The target was the histidine kinase domain of the sensor protein PfeS from Pseudomonas aeruginosa. Its site spanned helices and neighbouring strands, a surface rich in acidic side chains with nonpolar ones among them.

Target sequence: TLSHELRTPLARLRIAHDSELPPEQLRQRLDREIGDMQRLLEDTLDLAWMDTERPQLPTEPVLALSVWEALRDDACFESGWDPARLPCRLGVDCRVEVHLDSLAQAMENLLRNAIRHSPEDGTVSLDGEREGDFWHLRLQDQGPGVAEDQLERIFLPYQRLDDSAGEGFGLGLAIARRAIELQGGRLWASNGKPGLCLHLWLPAAA

Starting minibinder, 65 residues: LPRLRRRRRRQLRQRLSVQVRELATDADVRAAARRIYDENRELGVDEEEFFREAERIAREARRRR

Folding the sequences together gives this model.
Amino acid sequence: TLSHELRTPLARLRIAHDSELPPEQLRQRLDREIGDMQRLLEDTLDLAWMDTERPQLPTEPVLALSVWEALRDDACFESGWDPARLPCRLGVDCRVEVHLDSLAQAMENLLRNAIRHSPEDGTVSLDGEREGDFWHLRLQDQGPGVAEDQLERIFLPYQRLDDSAGEGFGLGLAIARRAIELQGGRLWASNGKPGLCLHLWLPAAA
Amino acid sequence: LPRLRRRRRRQLRQRLSVQVRELATDADVRAAARRIYDENRELGVDEEEFFREAERIAREARRRR
């Protein structure tokens, strides 16, 4: 629940507040925890909005590669990852009919999940292929994957996998799945050898 | 969600980043950035920084091709 998920960042804020950290380190720690709480709130509101309002969002042709490149640039800036760790095999022919903000939100959540679970020297790759009137995209990480009977459960709100490496809140994959479904697509997971593969099936643009 | 201004500003910058990567000329980039900026003036983003970022992103994308 939201209250359970807020306990951890609140506890960390209290520890940081009571600490004797240097001012710069304290500021960074507080900014991180406040940011985590803001994101939890925003994610909770997004999920509620998608579930209750069921919006019909306008779609447009979008080059999937452009979305990936924008998200890769942001992710590398935030994480310190070398761009070589985020390879992409999409061509300029991969145009999807989507609501851009929703697709970007979904893919950002998928990418954040993949980076969080990646080993220190791992990569997160994206490829795809045309399947009739749809594009099938695959986001592959090199983490531990999930148990076969958990592959659907990771999309439930507030679900945690193992003792997750990050202190993130368990809403990202739920939001991603709902955003993709609102656009007539499908999102599911499978295990690679190694890692988790997140599959997006999105309407192709004309 | 009009009350979540920070979220909308982030989405605006993402939209800019995605759309200008496909554009071939600085003139097209400036025109797209102008349209996107003008449609979202209520968010209060810095105009000069917005256009500078648009041009930077587009030029890097063209170099990669």

The binder met this site mainly through its arginine-rich first helix. All structures and binding changes described here were computed from modelled interfaces, not measured.

The first trial combined L1N and Q11Y. The binder's L1, in the terminal loop, had rested on target W49, while Q11 in the first helix had grazed target D101. The result was predicted to be a far looser binder than the starting design, which remained the working design. No reliable pose emerged, so contacts could not show which swap was responsible.

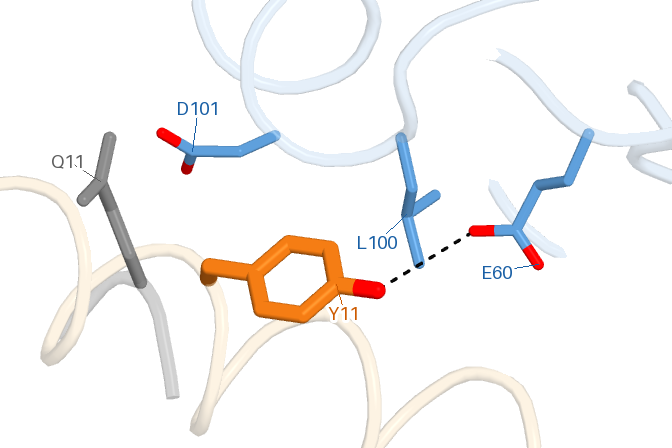
Q11Y, with the old side chain in gray, the new one in orange, and target E60, L100 and D101 in blue. Here and below, any dashes link polar atoms that lie close in one sampled model; a bond that most other predictions lack is treated as absent in the text.

The next trial paired Q19H with E22L, farther along the first helix. Q19 had brushed target E60 and L100, and E22 had lain against target L63 and formed a salt bridge with R95. Together the swaps appeared neutral for modelled binding and were dropped. In a shifted pose, H19 hydrogen-bonded to target E60 and L22 met target S66. Binder R3 gained a salt bridge while R10 and R15 each lost one, so gains and losses may have cancelled.

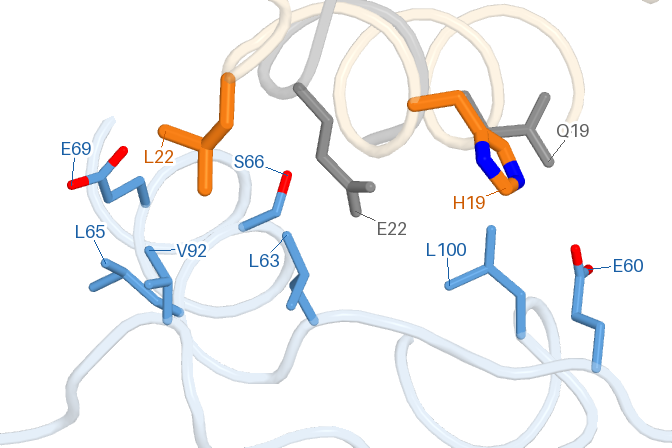
E22L and Q19H, with target residues including E60, L63 and S66.

L4V, R6L and E22S followed, all in the first helix. L4 had packed against target E42, R6 had skimmed target Q38 and E42, and E22 had contacted target L63 and R95. The change hurt predicted binding severely. The binder could not be placed with confidence, leaving the cause unresolved.

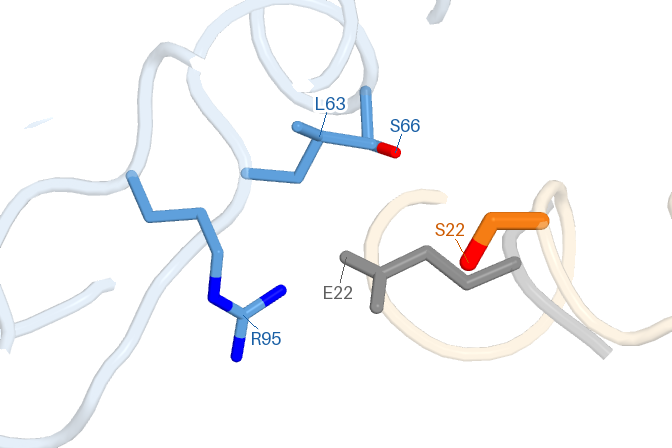
E22S beside target L63, S66 and R95.

Another trial joined Q14F, E22Q and R52A. In the first helix, Q14 had hydrogen-bonded to target E108 and E22 had paired with target R95, whereas R52 in the third helix had no stable partner. The variant was predicted to engage the target about as strongly as the working design and was set aside. F14 settled against target V67, A70, L71 and A104, while Q22 touched target S66 and lacked the salt bridge. New nonpolar packing may have offset lost charge pairing.

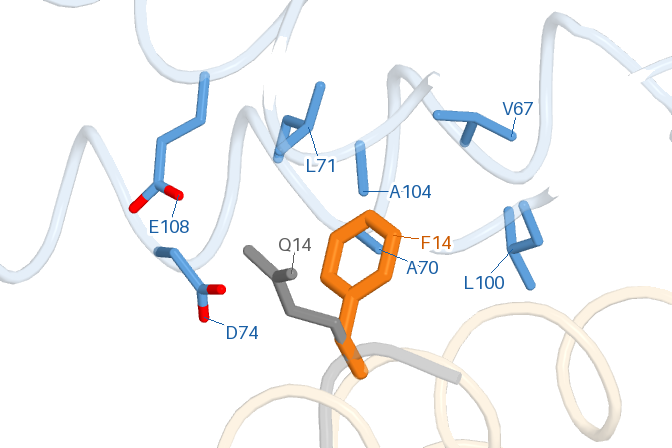
Q14F, with target residues including V67, A70, L71 and A104.

R21E and E22G altered neighbours in the first helix. R21 had leaned on target E69 and A70 and formed a salt bridge with D73, beside the bridge from E22 to target R95. Predicted affinity fell far below that of the working design. No dependable pose was found, but a carboxylate facing acidic residues would plausibly be repelled, and glycine tends to weaken helices.

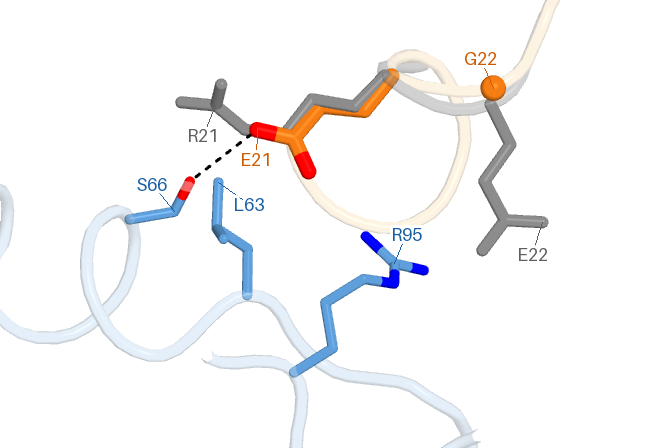
R21E and E22G, with the old binder overlaid on the new pose and target L63, S66 and R95 drawn.

L1I was tried alone, replacing the terminal leucine that lay on target W49. The resulting binder was computed to be about as tight as the working design and was not kept. I1 made no lasting contact, although binder R3 now reached target L45 and binder R7 shifted its packing to target D46 and Q105. The contact with W49 therefore seemed dispensable.

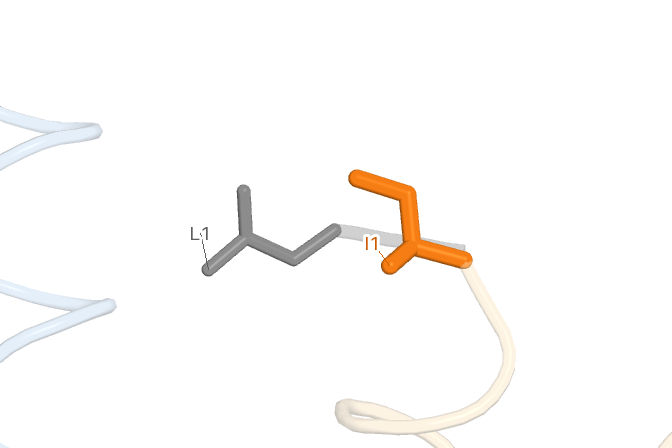
L1I, with the old binder overlaid on the new pose.

Q14F was then tested singly, replacing the glutamine that hydrogen-bonded to target E108. Taken on its own, it appeared to favor binding in the model, and it entered the working design. The ring again lay against target V67, A70, L71 and A104. Burying this nonpolar patch probably outweighed losing both the hydrogen bond and binder R15's salt bridge to target D101. By implication, E22Q or R52A had masked the benefit earlier, more likely E22Q, which lay at the interface.

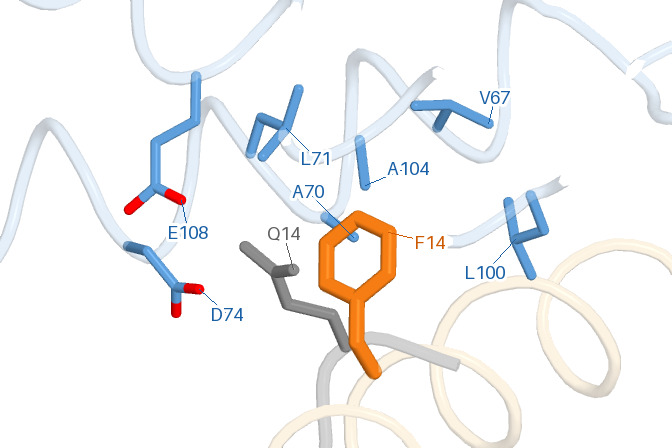
Q14F amid target V67, A70, L71, A104 and E108.

The following trial combined R5I, L16A and R64A. R5 and L16 in the first helix had no persistent target contacts. R64 in the third helix had formed a salt bridge with target D73 while lying near the like charge of target R72. The change was roughly neutral for predicted binding and was dropped. None of the new residues engaged the target steadily, and removing R64 may have cost about as much attraction as it relieved repulsion.

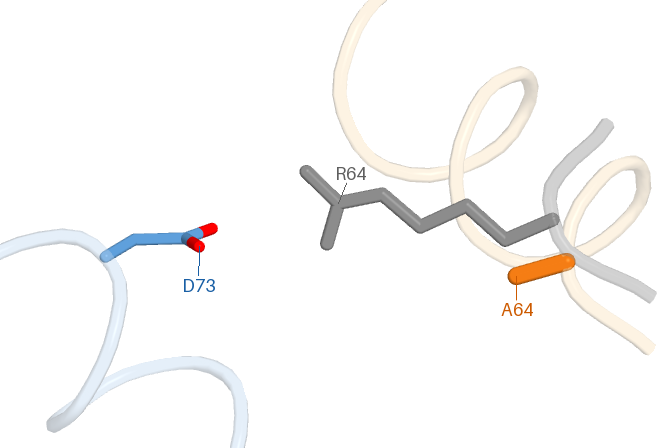
R64A beside target D73.

R64A recurred with L12M in the first helix and D28E in the second. Of the old residues, only R64 had consistently met the target, at D73 and R72. This variant was predicted to engage the target slightly more strongly, and all three swaps were carried forward. The replacements made no stable target contacts, so the small gain had no evident source.

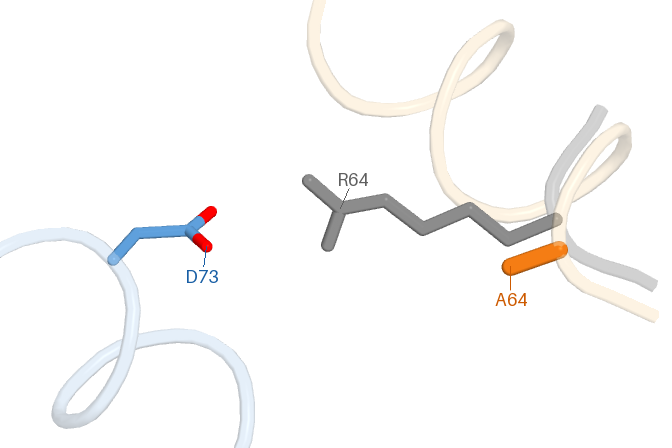
The R64A swap and target D73.

R15V and E22Y came next. R15 in the first helix had formed a salt bridge with target E60 and rested on L100, while E22 had met target L63 and R95. The affinity predicted for the pair trailed that of the working design. V15 still touched L100, and Y22 spread over target L63, L65, S66 and E69, hydrogen-bonding to the last. Both salt bridges were gone, however, as were binder F14's contact with target V67 and a bridge from binder R21 to target E69. The added packing apparently could not repay these losses.

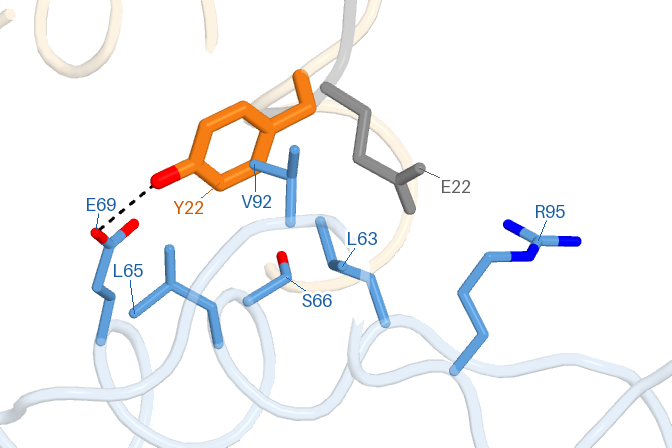
E22Y, with target residues including L63, L65, S66 and E69.

P2S and L16A replaced two first-helix residues that had no regular contact with the target. The result was a tighter binder in the model, and it became the working design. Neither new residue held the target, though binder R3 gained packing against target E42. An effect on the helix's shape or flexibility was possible, but the contacts explained little, and neither swap was tested alone.

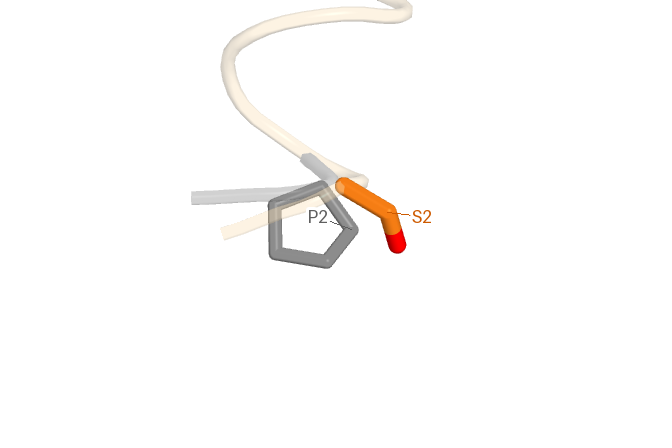
The P2S swap in the binder.

Q19R replaced a glutamine that had only grazed target E60. By itself, the swap appeared to disfavor modelled binding. R19 formed a salt bridge with target E60 and a hydrogen bond to the backbone of P61, and other salt bridges appeared elsewhere. Yet binder F14 lost target V67, and binder R21 lost its bridge to target E69. The new pairing may have drawn the helix away from more valuable contacts.

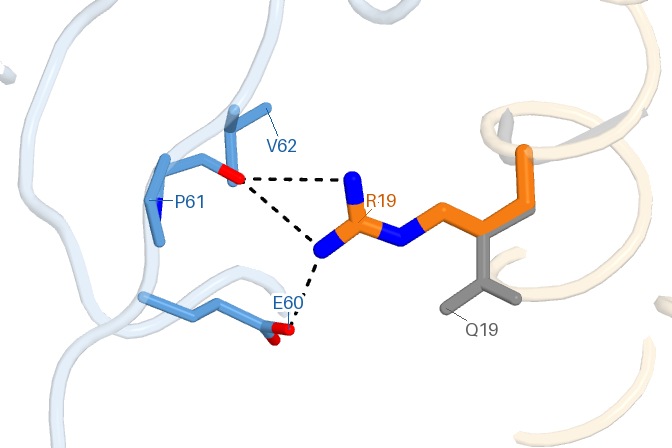
Q19R beside target E60, P61 and V62.

S17H enlarged a first-helix residue that had lightly touched target A70. The change hurt predicted binding. H17 found no steady partner, while binder R3 gained a salt bridge to target E42 but approached the like charge of target R39. A small side chain may fit better here, although the contacts gave no clear explanation.

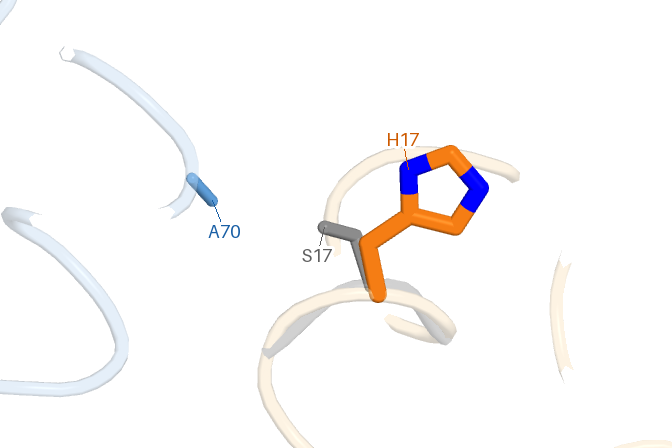
S17H beside target A70.

R5E and R7K were tried together, early in the first helix. R5 had lacked a stable partner, and R7 had formed a salt bridge with target D46. The variant was expected to engage the target about as strongly as the working design and was not adopted. K7 kept that bridge and added another to target E42, suggesting that either basic residue could serve this acidic patch.

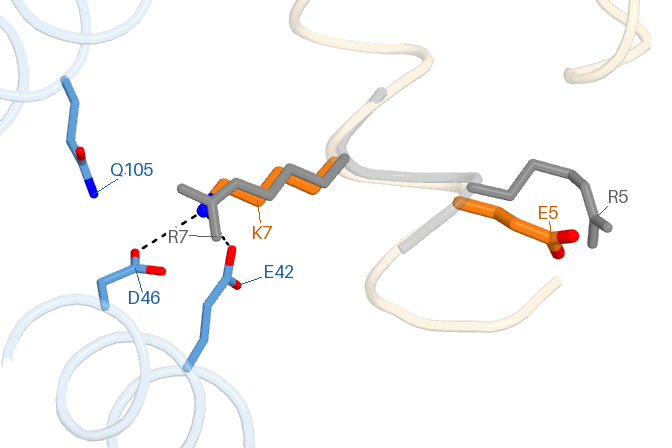
R7K and R5E, with target E42, D46 and Q105.

R15F, R21H and E22W put rings in place of three charged side chains. R15 had paired with target E60, R21 with target E69 and D73, and E22 with target R95. Computed affinity trailed the working design's by a wide margin. There was no trustworthy pose to inspect, but lost charge pairing and added bulk were both plausible causes.

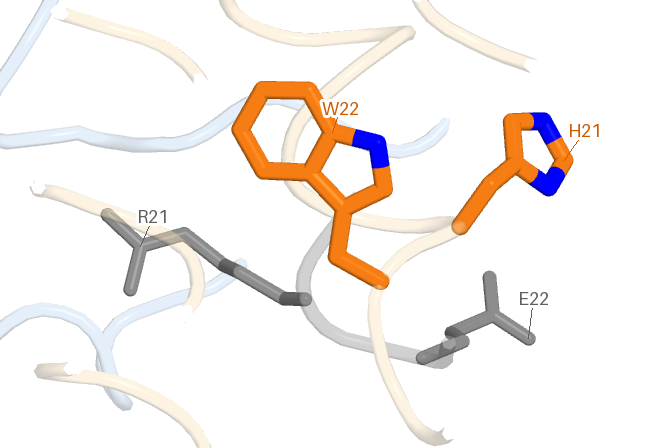
R21H and E22W, with the old binder overlaid on the new pose.

The best design overall carried P2S, L12M, Q14F, L16A, D28E and R64A. It was predicted to bind far better than the start, with moderate confidence in its modelled interface.

Final sequence: LSRLRRRRRRQMRFRASVQVRELATDAEVRAAARRIYDENRELGVDEEEFFREAERIAREARRAR

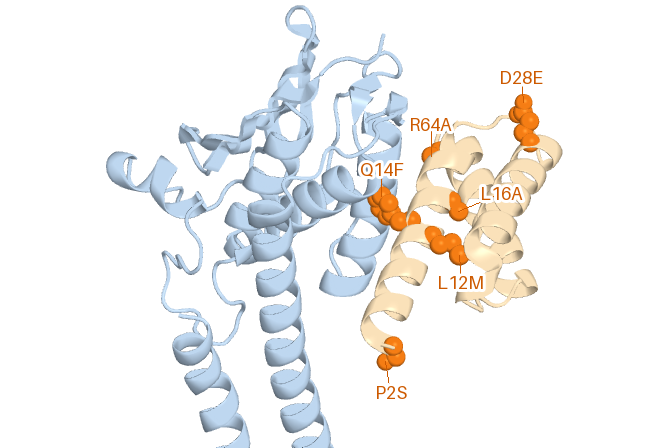
The final complex, with the target in pale blue, the binder in pale orange and side chains that differ from the start as orange spheres.

For this target, the predictions favored a helix with a nonpolar centre flanked by complementary charges. At the centre, binder position 14 preferred phenylalanine to glutamine over target V67, A70, L71 and A104, the only gain traced to a single swap. Binder V18 lay alongside on target S66 and V67. Around them, basic side chains at binder positions 7, 15 and 21 met target D46, E60 and the E69 and D73 pair respectively, while the binder's acidic E22 met target R95.

The predictions argued against replacing several of the charges at positions 15, 21 and 22 at once, although their separate contributions were never isolated and E22 could be lost without net cost in some combinations. They also disfavored histidine at position 17 and arginine at position 19. Extra contacts did not pay when the binder's F14 and R21 lost part of their hold on the target.